# Fitting a minibinder to a PqqD family protein

A threonine sits on an exposed strand of our target, a PqqD family protein from Hyphomicrobiales, offering both its backbone and its side chain for hydrogen bonds. A 63-residue minibinder lays a short strand alongside it, sets two helices against the neighboring surface, and trails its tail across the target's helices.

Target sequence: MSSLEPGTVFALHENTSFQPLGDGEGGVLLDITSGQLFTCNDTTAAFLAAVDGERDFAGILVELEKVFEVEAAVLRDDMAVLADQLASEGLIVRNP

Starting binder: SKEFTPARQEKTREVLEAALPELKAMQVRAGMSEDEARQFLEGVLAREPELKIIAFGRDRRKQ

Predicted structure:
Amino acid sequence: MSSLEPGTVFALHENTSFQPLGDGEGGVLLDITSGQLFTCNDTTAAFLAAVDGERDFAGILVELEKVFEVEAAVLRDDMAVLADQLASEGLIVRNP
Amino acid sequence: SKEFTPARQEKTREVLEAALPELKAMQVRAGMSEDEARQFLEGVLAREPELKIIAFGRDRRKQ
């Protein structure tokens, strides 16, 4: 995939547990089948908190722009790379 | 600073322990027995699992 479509919907994989740490501390993800633990930063945790299986990528970006000091194009590019990374690890799925 | 400090490790353990009933339910739905799920989660909590870091984007919230 050369780029992420704005209408792509994401959901956590059924085997992924996401646990926010709160207070800008980011979060952790656990793959319950492998036992692999991932740590993530505040921006990544906010992306994952916006993933609900209904909101598309464009909608996620709108929410994140409200809370982070970042240019829209920069945020979009960063979140597209992040979404690819999460999907490659099997932590999220596209268009469930 | 480092993504996984001792303080952050402790907080991580706290949130995972609090999530144990949910984690167990997820594993049972995935086909583990109750005993397998318990042993698996005890293993995750008892050792230092290899951590992968997913950290992207800017960490500057609006004031």

That threonine is the target's T39. Every structure and effect on binding here is a computed estimate, with nothing measured. Each mutant is made from the best design so far and compared with it, and only improvements are carried forward.

## The first helix

I need a binder at least as good as the starting one. Does L to R at position 16 clear that bar? No, it is predicted to fall far short. The leucine only grazes the target's Q19 and L37, yet with arginine the binder cannot be placed reliably. A long, charged side chain may disrupt how the helix sits against hydrophobic surface.

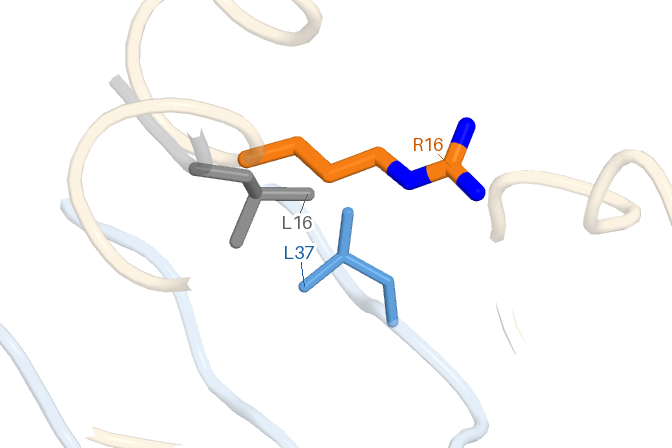
L to R at position 16, with the old binder overlaid on the new pose, the old side chain in gray, the new one in orange and the target's L37 in blue. Here and below, any dashes link polar atoms that lie close in one sampled model; the text goes by what most predictions agree on, which may be fewer bonds.

What does V to M at position 15 do to binding? It weakens predicted binding. Valine rests against the target's Q19 and L21, while methionine keeps only L21. A compact side chain seems to fit here better than a long, flexible one.

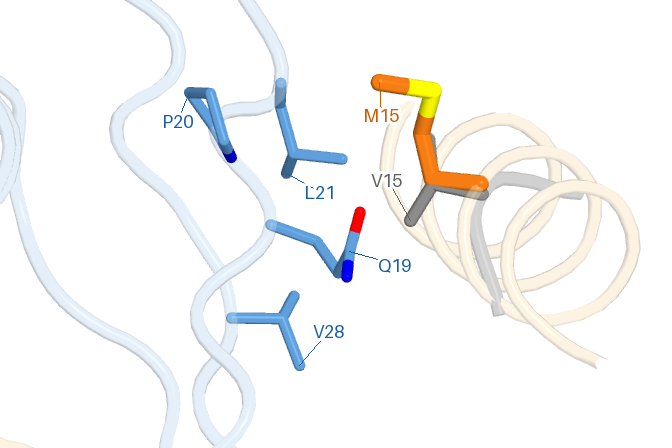
V to M at position 15, beside target Q19, P20, L21 and V28.

Would R to L at position 8 be a gain or a loss? Neither, by prediction. Leucine still touches the target's L21 but gives up hydrogen bonds to T39 and the backbone of E25 and C40. The binder's K2 takes over those backbone bonds, which may offset the loss.

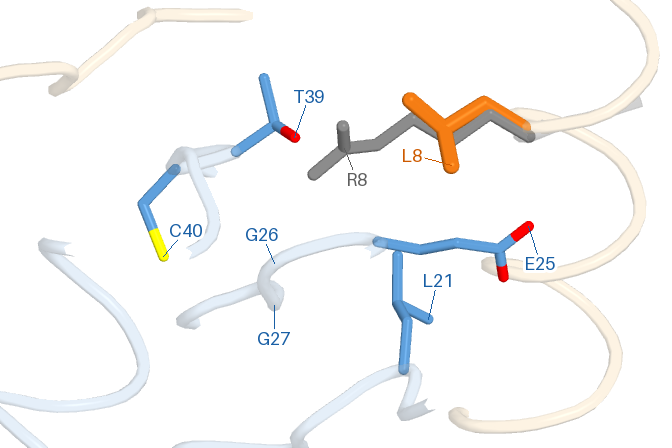
R to L at position 8, with target L21, E25, T39 and C40.

In which direction does M to L at position 26 push binding? Downward, in the prediction. Methionine lies across the target's N15, T16, S17 and I32, whereas leucine just brushes I32. Both are hydrophobic, but leucine probably lacks the reach to cover this patch.

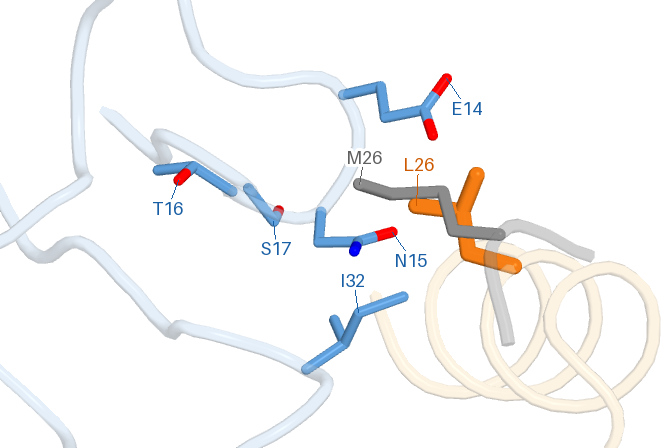
M to L at position 26, near target N15, T16, S17 and I32.

## The tail

Does D to K at position 59 measure up to the best design so far? Yes, it is predicted to match it. Aspartate hydrogen-bonds to the target's N41 and T43. Lysine loses N41 but lies along T43, F68 and V70 and forms a salt bridge with the target's D78, apparently an even trade.

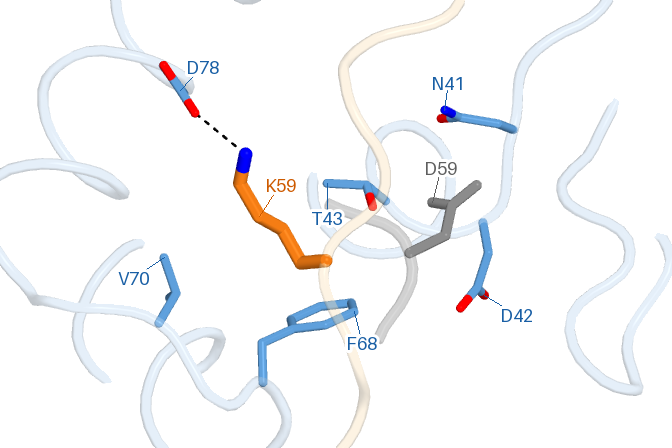
D to K at position 59, among target N41, T43, F68, V70 and D78.

What does R to W at position 61 do to binding? Nothing notable, as predicted binding holds steady. Arginine's salt bridge to the target's D42 goes, while tryptophan keeps F68, adds T43, V70, L75 and M79, and hydrogen-bonds to D78. The binder's F56 and D59 lose contacts, perhaps cancelling the benefit of covering more hydrophobic surface.

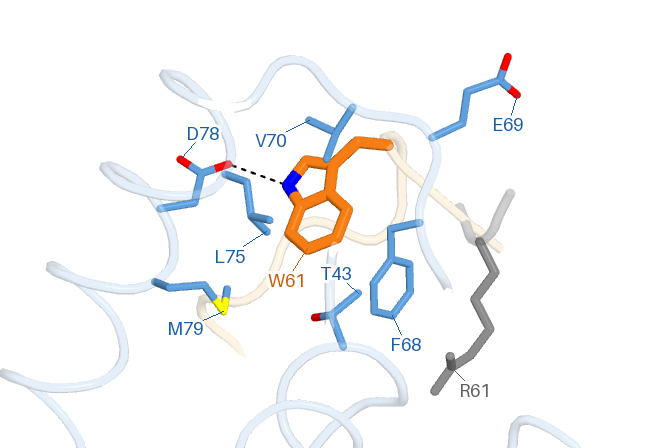
R to W at position 61, overlaid on the new pose with target F68, V70, L75, D78 and M79.

## The helices and the target's sheet

Would V to W at position 15 be a gain or a loss? A large predicted loss. Tryptophan hydrogen-bonds to the target's Q19 and reaches V28, but both this position and the binder's R8 lose hold of the target's L21. Together with the methionine mutant, this suggests there is little room for extra bulk.

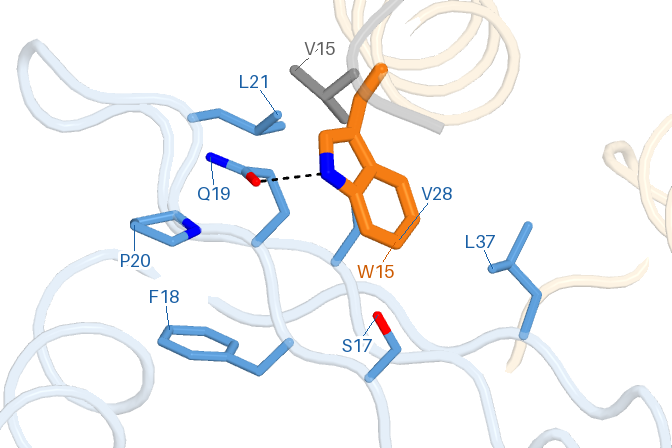
V to W at position 15, beside target Q19, L21, V28 and L37.

Which way does K to R at position 52 move binding? Nowhere, as computed. Either residue touches the target's Q36 and F38, pairs with the backbone of L37 and T39, and forms a salt bridge with E89. The mutation preserves both the positive charge and the strand pairing.

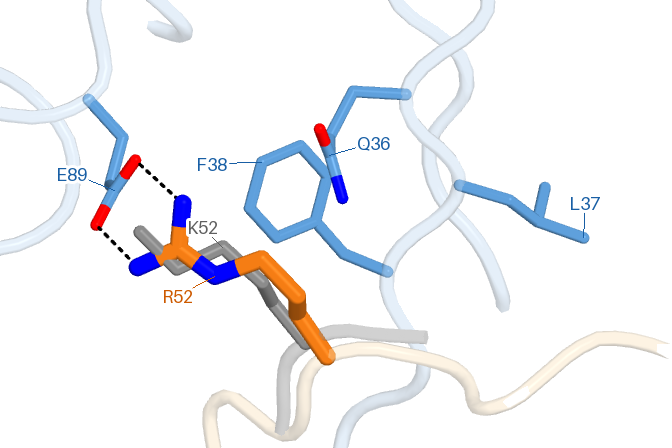
K to R at position 52, with target Q36, L37, F38 and E89.

Is the mutant with P to A at position 49 at least as good as the best design so far? Yes, the two are predicted to be about equal. Proline touches the target's L37, and alanine makes no lasting contact. Neither that contact nor the ring's stiffness seems essential to this loop.

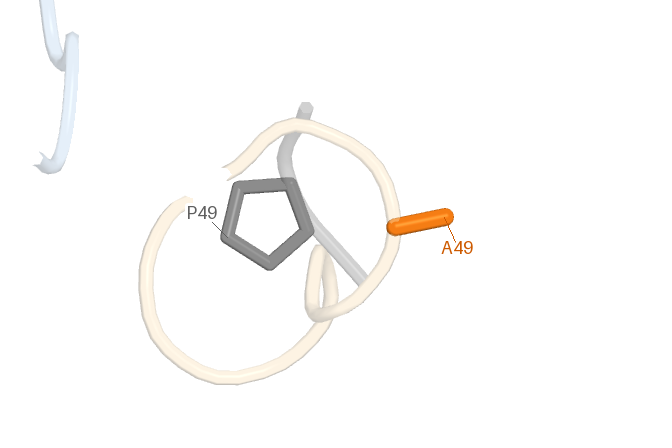
P to A at position 49, overlaid on the new pose, with no target residue close enough to draw.

What does F to H at position 40 do to binding? Predicted binding hardly changes. Phenylalanine, on the second helix, leans on the target's turn from I32 to G35, which the smaller, more polar histidine only skims. Close contact from this position appears to add little.

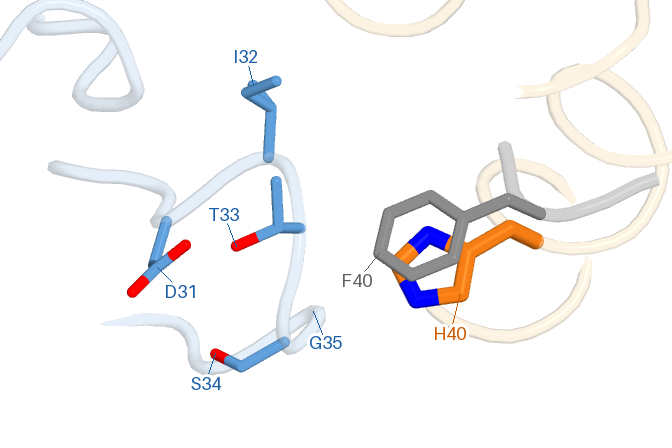
F to H at position 40, facing target D31 through G35.

Is K to R at position 11 a gain or a loss? The prediction says neither. Arginine keeps lysine's contact with the target's L21 and adds a hydrogen bond to its backbone. Such a bond may be worth little when water can supply the same thing.

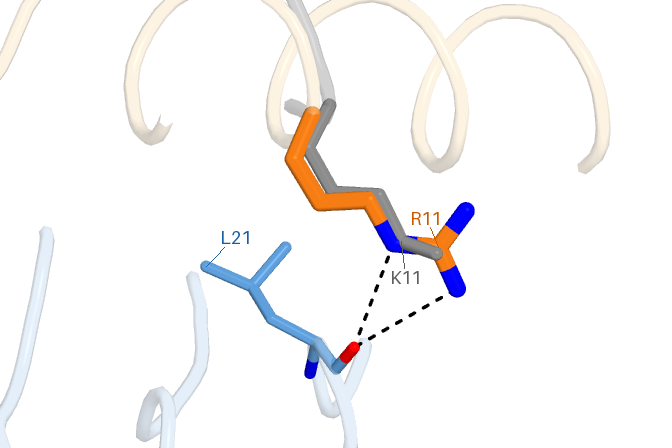
K to R at position 11, next to target L21.

## The loops around the paired strands

In which direction does K to Y at position 2 push binding? Sharply upward, by prediction, and this mutant replaces the start as the best design so far. Lysine has no steady partner, while tyrosine lies against the target's T39, C40 and N41 and hydrogen-bonds to T39 and the C40 backbone.

The binder's R8 gives up its own bonds to those sites and forms a salt bridge with the target's E25. The benefit plausibly comes from a ring that covers surface while its hydroxyl satisfies polar groups, freeing the arginine for a charged partner.

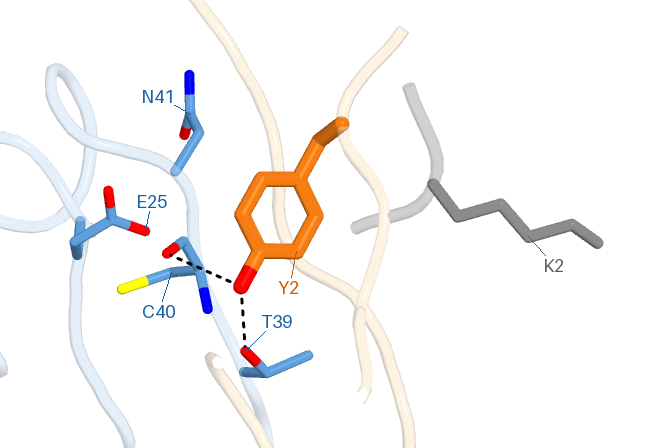
K to Y at position 2, overlaid on the new pose with target E25, T39, C40 and N41.

With Y2 in place, does G to L at position 57 clear the bar? No, its predicted binding is far weaker. Glycine sits lightly against the target's N41, T43, D78 and M79, and leucine finds no stable contact. The binder's F56 loses its backbone bond to target T44, and its D59 loses a bond to target N41. Any side chain as large as leucine may distort this loop, at a cost that a new salt bridge from binder R58 to target D78 does not repay.

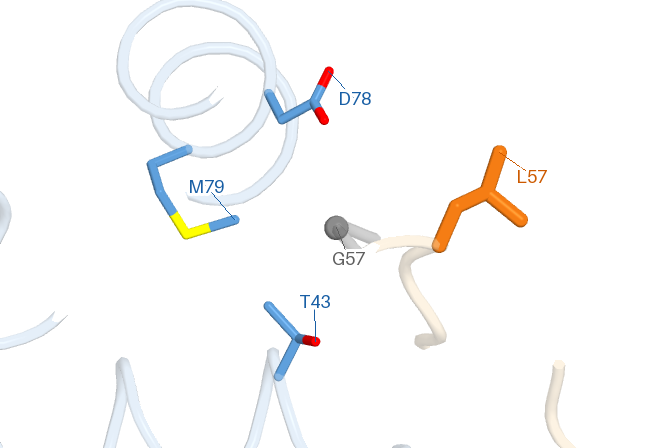
G to L at position 57, near target T43, D78 and M79.

What does E to I at position 48 do to binding? It strengthens predicted binding, so I48 joins Y2 in the best design so far. Glutamate has no regular contact, and isoleucine itself only brushes the target's L37. However, the binder's L16 and V44 now settle against L37, and L16 also meets the target's V28. Replacing the charge may help a hydrophobic cluster close up.

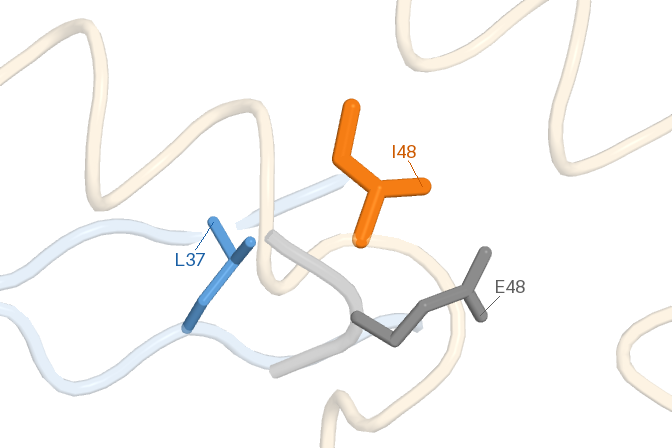
E to I at position 48, overlaid on the new pose with target L37.

Would L to A at position 51 be a gain or a loss? A predicted gain, and A51 is carried forward with Y2 and I48. Alanine touches the target's L37, F38 and T39 just as leucine does, while the binder's I48 now presses properly against L37. The smaller residue probably makes room for its neighbor.

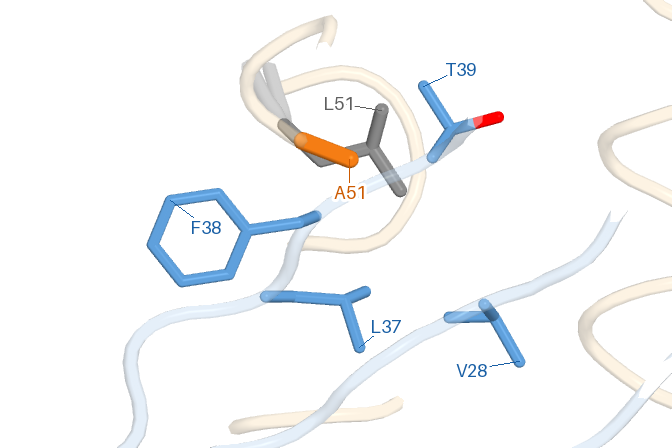
L to A at position 51, beside target V28, L37, F38 and T39.

## The binder's strand and both ends of its chain

Which way does F to H at position 56 push binding? In the prediction, it stays put. Histidine keeps the backbone hydrogen bonds to the target's N41 and T44, still rests on V81 and L82, and turns a contact with Q85 into a hydrogen bond. This partly polar site seems to accept either ring.

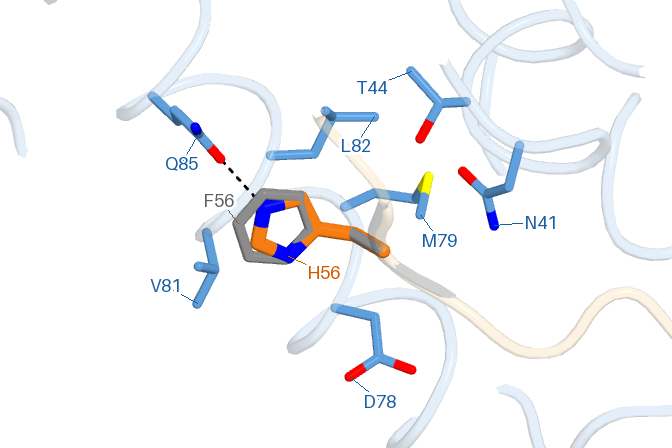
F to H at position 56, among target N41, T44, V81, L82 and Q85.

Does K to L at position 52 keep up with the best design so far? Yes, computed binding is about level. Leucine retains the backbone pairing with the target's L37 and T39, stays against F38 and adds Q36. Since lysine, arginine and leucine all serve, the backbone likely matters more here than the charge.

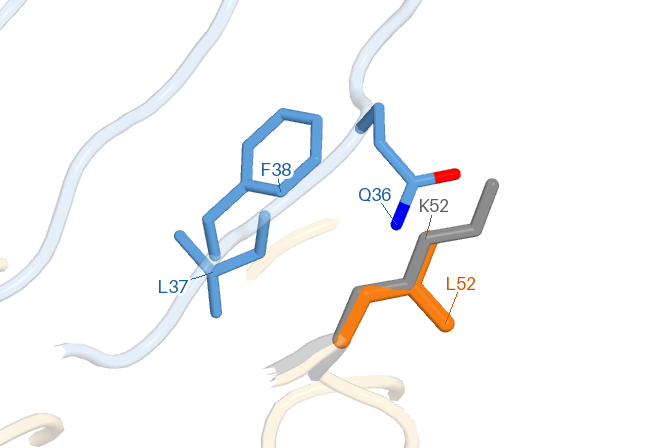
K to L at position 52, with target Q36, L37 and F38.

What does R to W at position 61 do now that Y2, I48 and A51 are present? It weakens predicted binding. Tryptophan again trades the salt bridge with the target's D42 for the patch around V70, L75 and M79. The tail's hydrogen bonds shift too: binder F56 switches from target T44 to T43, while binder R58 and D59 lose their bonds to target T43 and N41, respectively. That may be the cost, though the contacts do not clearly explain why the same mutation is neutral in the starting design.

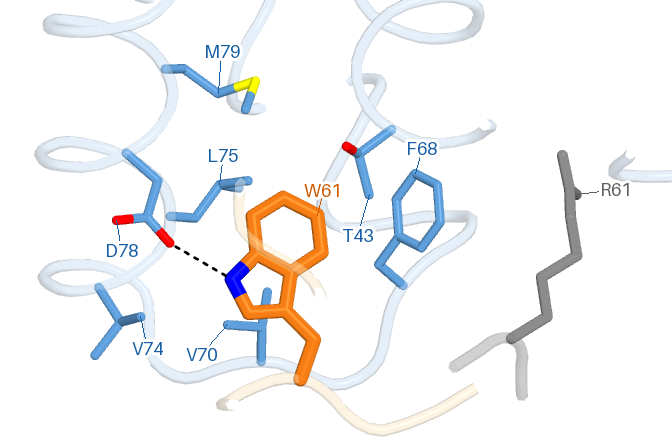
R to W at position 61, overlaid on the new pose with target T43, F68, V70, L75, D78 and M79.

Is F to L at position 4 a gain or a loss? Neither one, as modelled. Leucine touches the target's T39 as phenylalanine does, although the binder's Y2 loses its bond to the backbone of target C40. An aromatic ring appears optional at position 4.

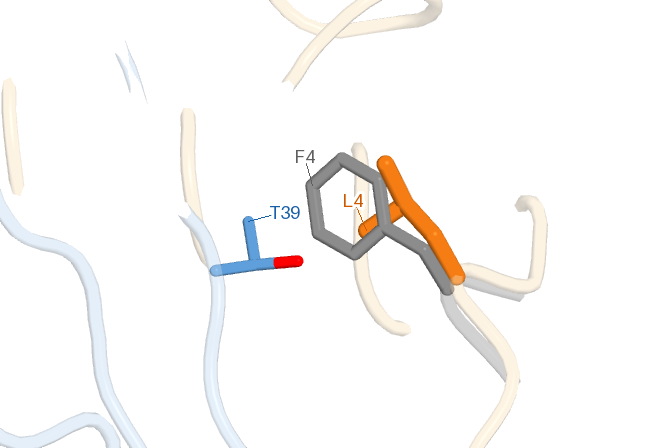
F to L at position 4, next to target T39.

## The whole interface

The best design overall carries K to Y at position 2, E to I at position 48 and L to A at position 51. It is predicted to bind far better than the start, with a confidently modelled interface.

Final sequence: SYEFTPARQEKTREVLEAALPELKAMQVRAGMSEDEARQFLEGVLARIPEAKIIAFGRDRRKQ

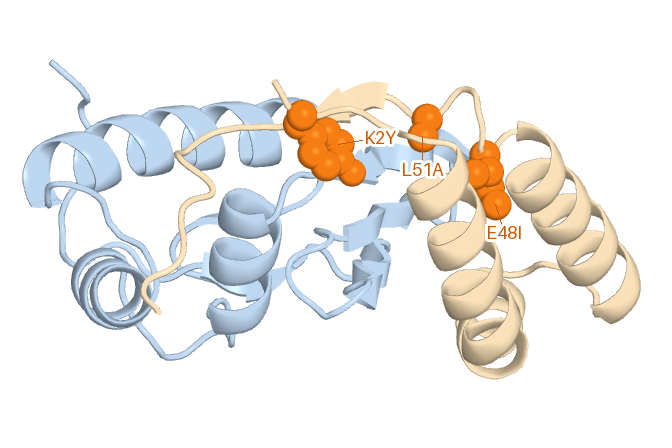
The final complex, with the target in pale blue, the binder in pale orange and the changed side chains Y2, I48 and A51 as orange spheres.

The predictions favor a binder that pairs the backbone of positions 52 and 54 with the target's L37 and T39, then fits closely around that strand. They favor tyrosine at position 2 to cover the target's T39 through N41, hydrophobic isoleucine at 48 beside its L37, and a small alanine at 51. On the first helix, they prefer compact valine at 15, leucine at 16 and the reach of methionine at 26. In the tail, they favor keeping glycine at 57 and the nearby hydrogen bonds to the target's N41, T43 and T44, with arginine the safer choice at 61.

Binder positions 4, 8, 11, 40, 49, 52, 56 and 59 tolerate the replacements tried, without predicted benefit. The predictions argue against arginine at 16, extra bulk at 15 or 57, a shorter side chain at 26, and tryptophan at 61 in the improved design.